Minibinder substitutions against a Bacillales thiol-disulfide isomerase/thioredoxin

The binder covers a surface of the Bacillales thiol-disulfide isomerase/thioredoxin made up of an exposed strand, the loops and helices beside it, and the N-terminal segment. It is a 68-residue minibinder that pairs its second strand with the target's strand and lays its third helix alongside. All structures and outcomes described here are model predictions, not experimental results.

Target sequence: MRLRSPMPDIQGETDWLNGKVRREDLIGERPTIIHFWSVSCYDCKESLPEFGKFREKYSDQVNFLAVHMPRSNEDMDITTIKKVARKYKITQPIFIDNKMKLNDAFNNQYVPSYFVFDKKGILRHYQAGGSGMKMLEKRLLKIL

Starting binder sequence: QQQQQQQAQQLLQQLSPKEREAVFIELYKDKGGDYYFAIAIYATDDGDGDDEAMQIVQQFLAQLQKKQ

In silico complex, binder last:
Amino acid sequence: MRLRSPMPDIQGETDWLNGKVRREDLIGERPTIIHFWSVSCYDCKESLPEFGKFREKYSDQVNFLAVHMPRSNEDMDITTIKKVARKYKITQPIFIDNKMKLNDAFNNQYVPSYFVFDKKGILRHYQAGGSGMKMLEKRLLKIL
Amino acid sequence: QQQQQQQAQQLLQQLSPKEREAVFIELYKDKGGDYYFAIAIYATDDGDGDDEAMQIVQQFLAQLQKKQ
Repeated sequence: MRLRSPMPDIQGETDWLNGKVRREDLIGERPTIIHFWSVSCYDCKESLPEFGKFREKYSDQVNFLAVHMPRSNEDMDITTIKKVARKYKITQPIFIDNKMKLNDAFNNQYVPSYFVFDKKGILRHYQAGGSGMKMLEKRLLKIL
Repeated sequence: QQQQQQQAQQLLQQLSPKEREAVFIELYKDKGGDYYFAIAIYATDDGDGDDEAMQIVQQFLAQLQKKQ
């Protein structure tokens, strides 16, 4: 996915947790942060408490969407995804991407990763790796 | 720590000076004491080099993912 390109359609899901969103629901009013993660990813789980605090701080100003992508067949088990999401309090909508459709549309190569779109749905920031919430906040504040 | 610094330097060496303006790297220590990094890429005002930086970083991240 290129910087300055529009958000892809949010489609091809295996299932949804915590509600469902469409691309049109995310554009117009608020920036959007789309977070890619996996149940088998240690760095993802290590970063989830800090990202949770980030989401709470900006809950009224930013749309949040999580995408669970599998790194193995074992990662595709929706019961496991639901259990881990509950454990780590991933409360935003979760797109379950067992067919890797959304991951491929984003050309995502790494977890955890964060795609930050402005209110017009244009990609302004990409970030990979755990515990970079200061860098994420710095960019977000420029587009609120 | 020193290995992650070397990986970050290898990434930066693949970027032109203009491309590096779009890339930020931070090193972090997890609760288990292991070092890792976060890489950020943002759209610059003039757009010069940031897409190329994005592609280079994505290739680098894909290689890190394969080594896991």

Each candidate carries substitutions in the binder and is compared with the best design so far, from which it is made.

Candidate 1. Y36E replaces a second-strand tyrosine that grazes target Asp43 and Gly130. Following this substitution, the complex is predicted to be far less stable. No reliable binding arrangement emerges, but repulsion between the new carboxylate and target Asp43 is a plausible cause.

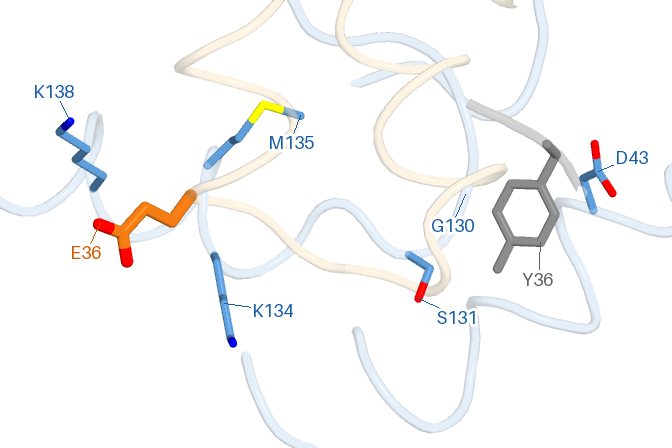
Y36E is overlaid on the earlier pose, with the old side chain gray, the new one orange and target residues, including Asp43 and Gly130, blue. Each close-up shows one of several predicted models, with close polar atoms joined by dashes; a bond that most other predictions lack is treated as absent in the text.

Candidate 2. F37I changes a second-strand phenylalanine in light contact with target Ala128, Gly129 and Gly130. The binder is expected to bind about as tightly, and the starting design stays. Isoleucine still brushes the first two, suggesting that the aromatic ring adds little.

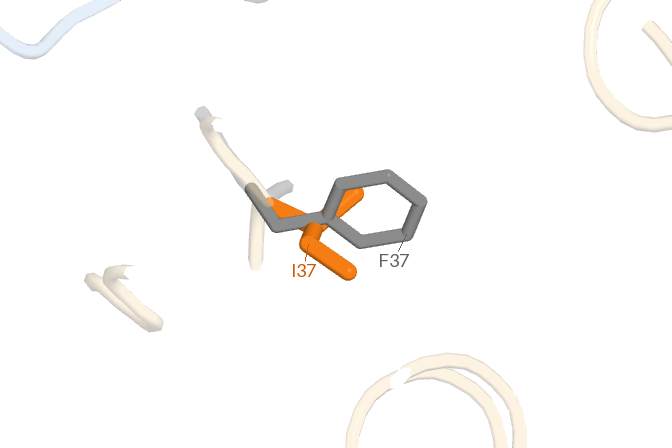
F37I is shown with no target residue close enough to draw.

Candidate 3. L64Q alters a third-helix leucine that rests against target Tyr110. The predicted affinity trails that of the best design so far by a wide margin. The binder cannot be placed with confidence; a polar amide probably covers the tyrosine ring less well than leucine does.

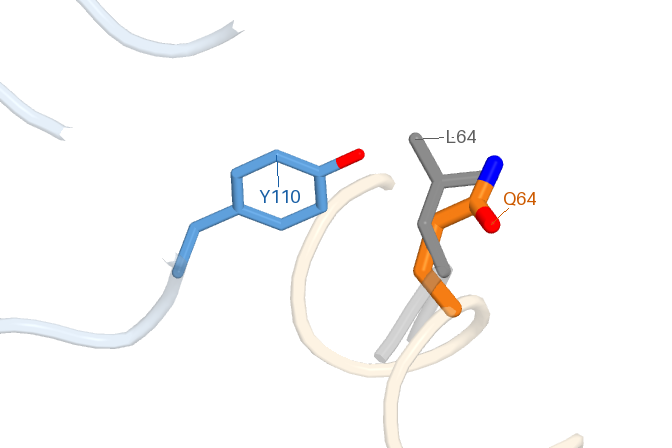
L64Q is overlaid on the earlier pose beside target Tyr110.

Candidate 4. E26Y, D30E and Q55D come together. Binder Glu26 lies against target Met135, binder Asp30 grazes target Tyr42 and Glu46, and binder Gln55 grazes target Arg2. Modelled binding is severely impaired. Without a dependable structure, the contacts cannot explain the loss or assign it to one substitution.

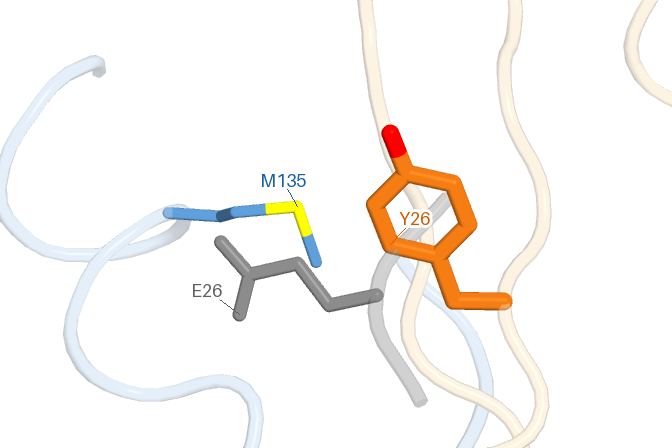
E26Y is overlaid on the earlier pose beside target Met135.

Candidate 5. M54G removes a third-helix side chain that packs against target Tyr126. The computed complex is less stable. Glycine makes no lasting contact, and binder Gln58 leaves target Gln109, although binder Phe24 gains packing with target Met135. Lost nonpolar contact and a more flexible helix may both contribute.

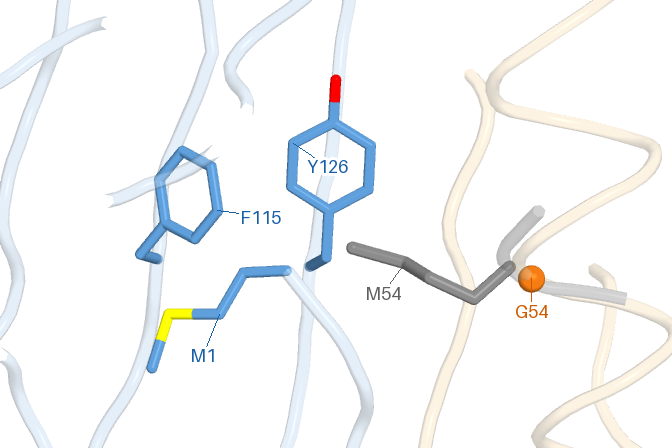
M54G is shown with target Met1, Phe115 and Tyr126.

Candidate 6. D30P replaces the first-strand aspartate that skims target Tyr42 and Glu46. The binder is expected to bind about as tightly, so the substitution is not kept. Proline has no persistent target contact. Elsewhere, binder Glu26 and Tyr36 gain hydrogen bonds to target Gly132 and Glu46, respectively, while binder Tyr28 loses packing with target Gly132. Position 30 appears peripheral.

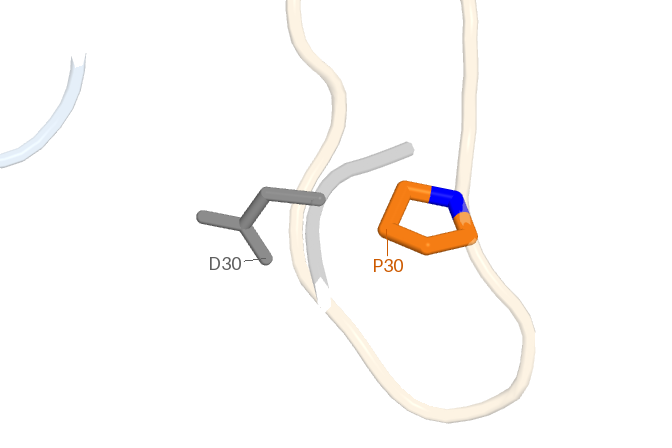
D30P is shown with the old binder overlaid on the new pose and no target residue near enough to draw.

Candidate 7. Y28T, A38R and I41A span both strands. Binder Tyr28 hydrogen-bonds to the backbone of target Ser131, and binder Ala38 sits lightly against the target's glycine-rich loop and Met135. Binder Ile41 makes backbone hydrogen bonds with target His125 and Tyr126 and packs against the latter. Predicted affinity falls far below that of the best design so far, with no clear docking position. Lost packing or crowding by arginine could be responsible, but the effects are not separated.

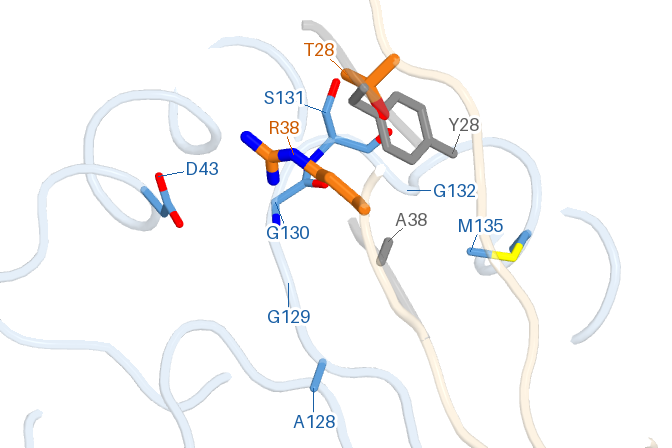
A38R and Y28T are overlaid on the earlier pose near target Asp43, Ala128 through Gly132, and Met135.

Candidate 8. A43E changes a loop alanine that contacts target Arg4 and shares packing and a backbone hydrogen bond with target Arg124. Predicted binding is improved, and this becomes the best design so far. The glutamate forms salt bridges with target Arg4, Arg124 and Arg139 and packs against target Leu3, while binder Tyr42 gains a hydrogen bond to the backbone of target Met135. Placing a negative charge within this arginine cluster likely explains the gain.

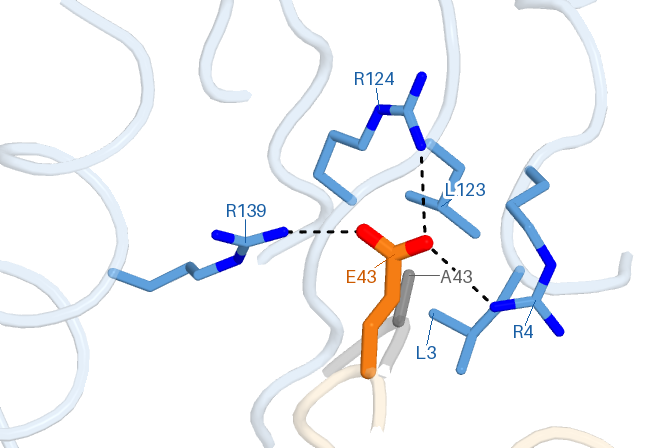
A43E is shown with target Leu3, Arg4, Arg124 and Arg139.

Candidate 9. E26H, F37L and L61I are added to the design carrying A43E. Binder Glu26 contacts target Met135, binder Phe37 brushes target Ala128 through Gly130, and binder Leu61 sits against target Tyr110, Tyr126 and Ala128. The modelled complex is less stable. Histidine only grazes target Met135, and isoleucine no longer packs against target Ala128. Looser packing at either site may be the cause.

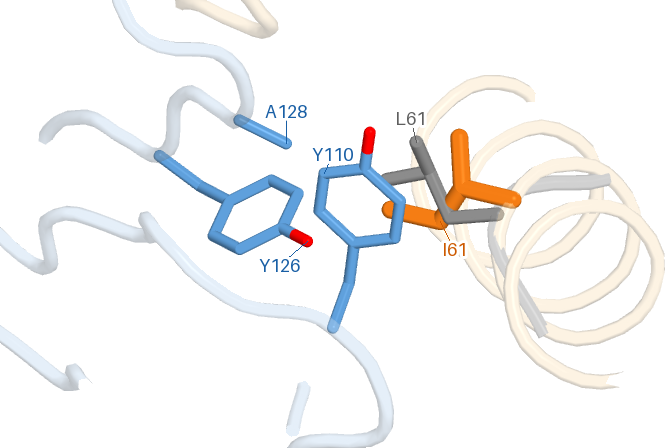
L61I is shown with target Tyr110, Tyr126 and Ala128.

Candidate 10. D30I, I39Y and Q58Y are combined. Binder Asp30 skims target Tyr42 and Glu46, binder Ile39 pairs its backbone with target Ala128, and binder Gln58 lies against target Gln109 and Tyr126. The binder is expected to bind far less tightly. Its placement is uncertain; the two bulky tyrosines might crowd the interface, though neither is tested alone.

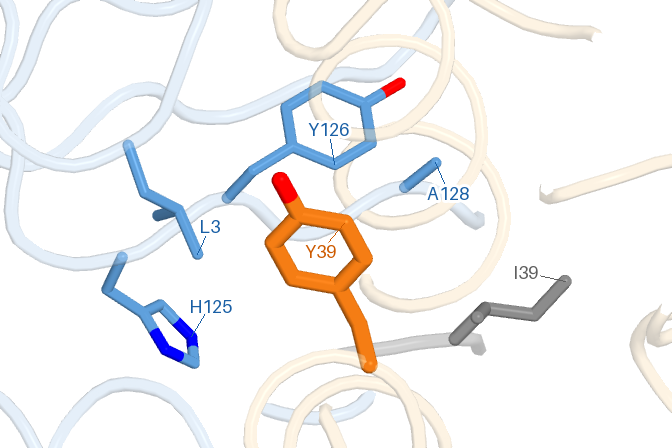
I39Y is overlaid on the earlier pose near target Leu3, His125, Tyr126 and Ala128.

Candidate 11. E26W, L61D and Q65W replace residues that pack, respectively, against target Met135, the target's Tyr110–Tyr126–Ala128 patch, and target Tyr110. Computed affinity lags far behind that of the best design so far. Both tryptophans find contacts, but binder Asp61 holds none, and binder Asp30 approaches the like-charged target Asp43. A charge facing the largely nonpolar patch is a likely cause, although it is not isolated.

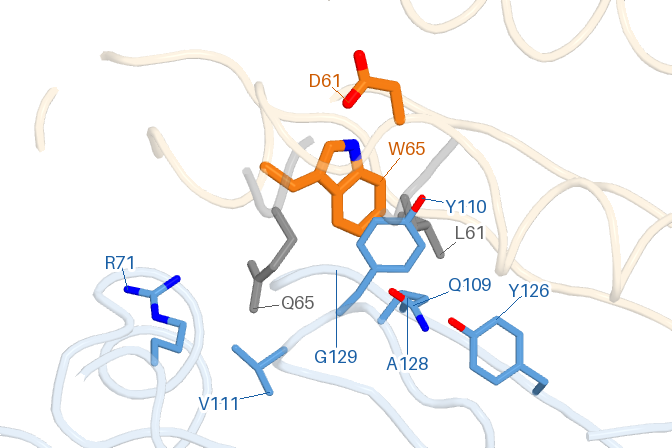
Q65W and L61D are shown with target residues including Arg71, Tyr110, Tyr126 and Ala128.

Candidate 12. Y36E is made in the A43E background, where binder Tyr36 packs against target Asp43. Predicted binding is greatly impaired, and no trustworthy arrangement results. Exchanging a ring contact for two neighboring acids again offers an explanation.

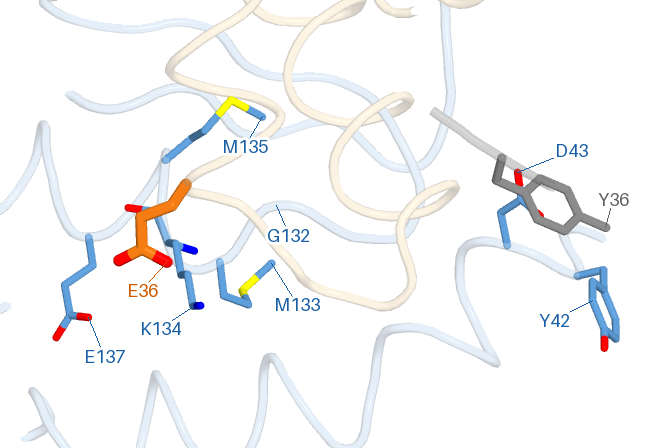
Y36E is overlaid on the earlier pose near target Tyr42, Asp43, Lys134 and Met135.

Candidate 13. M54R replaces the methionine that now touches both target Leu3 and Tyr126. The complex is predicted to be much less stable. Arginine lies instead against target Met1 and Arg2, close to the latter's positive charge. As with glycine, the original packing disappears, and repulsion probably adds to the cost.

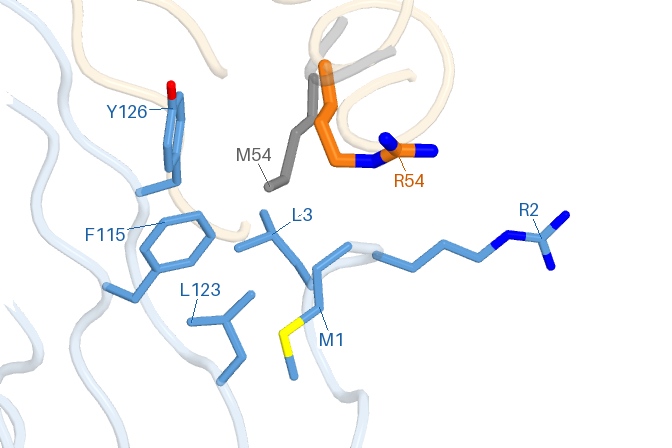
M54R is shown with target Met1, Arg2, Leu3 and Tyr126.

Candidate 14. I39G strips the side chain from the second-strand residue whose backbone bonds to target Ala128. The binder is expected to bind much more weakly and finds no well-defined position. Glycine can make the same backbone bond, so the branched isoleucine presumably matters by holding the strand in shape.

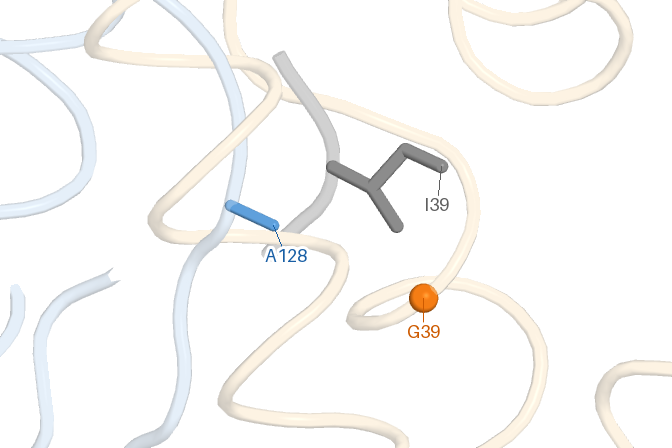
I39G is overlaid on the earlier pose beside target Ala128.

Candidate 15. E43P, D51P and Q65L are made together. Binder Glu43 bridges the target's arginine cluster, binder Asp51 pairs with target Arg2, and binder Gln65 rests on target Tyr110. Predicted affinity falls far short of that of the best design so far. The binding geometry is unresolved. The prolines remove two acids and may distort the backbone, but individual contributions are unknown.

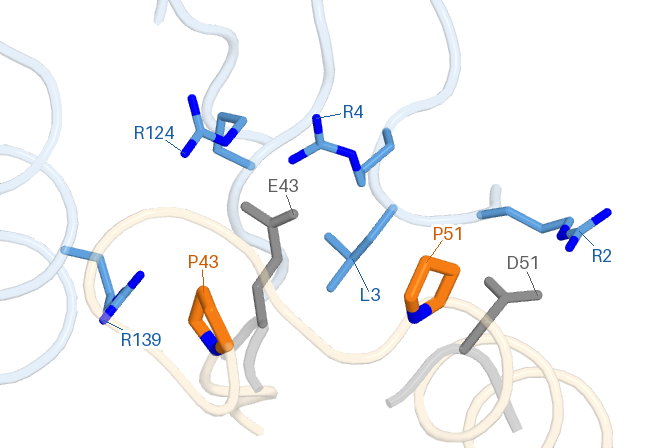
E43P and D51P are shown with target Arg2, Leu3, Arg4, Arg124 and Arg139.

Candidate 16. G32W, Y42S and D50Y alter two loops and the third helix. Binder Gly32 grazes target Tyr42; the binder's own Tyr42 contacts target His125, Met135 and Arg139; and binder Asp50 touches target Leu3 and forms a salt bridge with target Arg4. Modelled binding is impaired. All three new side chains make hydrogen bonds, but these perhaps fail to offset the lost salt bridge and the lost backbone bond from binder Ile41 to target His125.

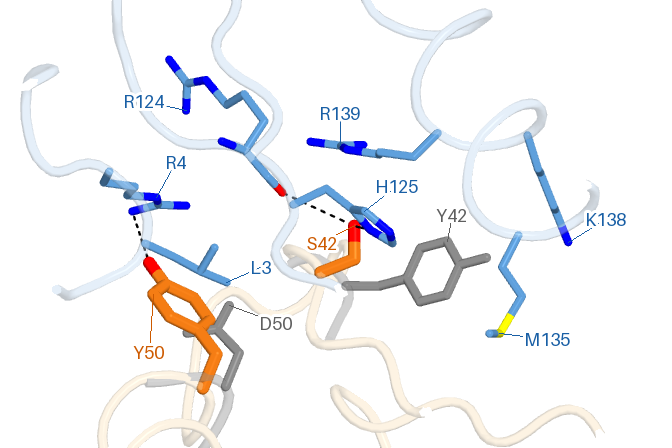
Y42S and D50Y are shown with target residues including Leu3, Arg4, His125 and Arg139.

Candidate 17. D34R, F37L and G47E come together. Binder Asp34 has no lasting target contact, binder Phe37 brushes target Ala128 through Gly130, and binder Gly47 just reaches target Arg4. The computed complex is more stable, making this the best design so far. Binder Arg34 packs against target Tyr42, binder Glu47 forms a salt bridge with target Arg4, and binder Leu37 remains in light contact. Either new interaction could account for the gain.

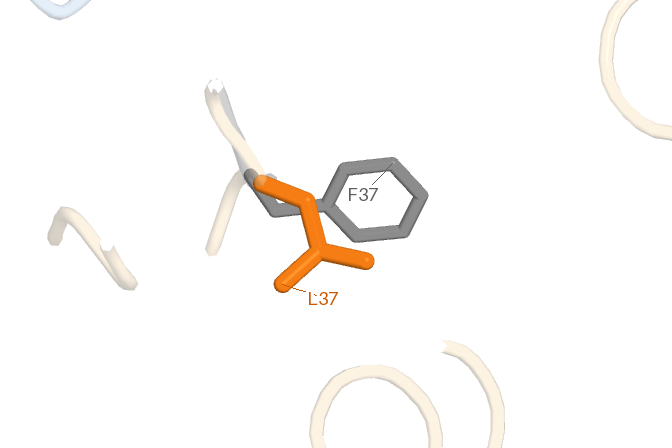
F37L is shown with no target residue within drawing distance.

Candidate 18. Y36E is applied to this new design, in which binder Tyr36 still rests against target Asp43. The binder is expected to bind far less tightly. The glutamate hydrogen-bonds to target Gly130 and Ser131 but sits near target Asp43, supporting the repulsion inferred earlier. Binder Glu43 also loses its salt bridge with target Arg139.

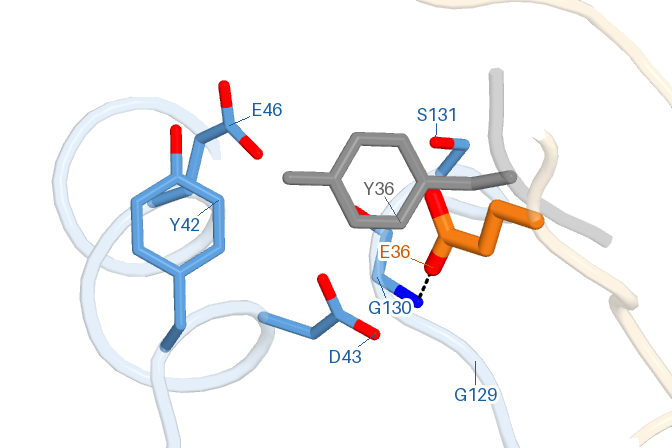
Y36E is shown with target residues including Asp43, Glu46, Gly130 and Ser131.

The best design overall is candidate 17, which carries D34R, F37L, A43E and G47E and is predicted to bind far better than the starting design.

Final binder sequence: QQQQQQQAQQLLQQLSPKEREAVFIELYKDKGGRYYLAIAIYETDDEDGDDEAMQIVQQFLAQLQKKQ

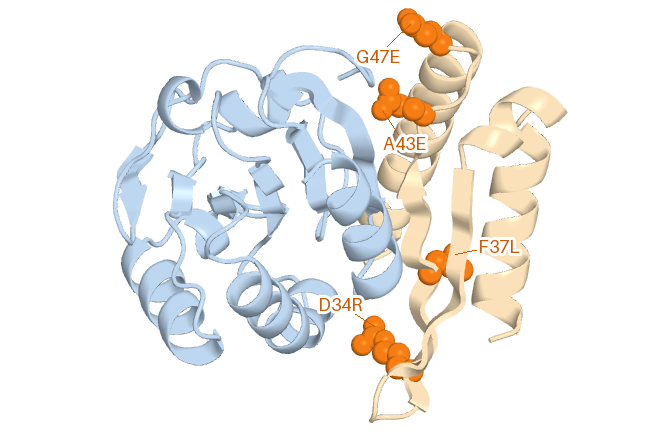
The final complex is shown with the target pale blue, the binder pale orange and the side chains that differ from the start as orange spheres.

The predictions favor a binder whose Ile39 and Ile41 pair through their backbones with target Ala128 and Tyr126, with a strand-supporting side chain at position 39. Along the binder's helix, they favor nonpolar Met54, Leu61 and Leu64 over the patch formed by target Tyr110, Tyr126 and Ala128. They also favor acids facing the target's arginines, most clearly at binder position 43, with positions 47, 50 and 51 supplying further salt bridges. Binder position 37 appears to accept several hydrophobic side chains.

The predictions disfavor glutamate in place of binder Tyr36 beside target Asp43, glycine at binder positions 39 and 54, arginine at 54 and glutamine at 64. Aspartate at 61 and prolines at 43 and 51 also look unfavorable, although they appear only alongside other substitutions.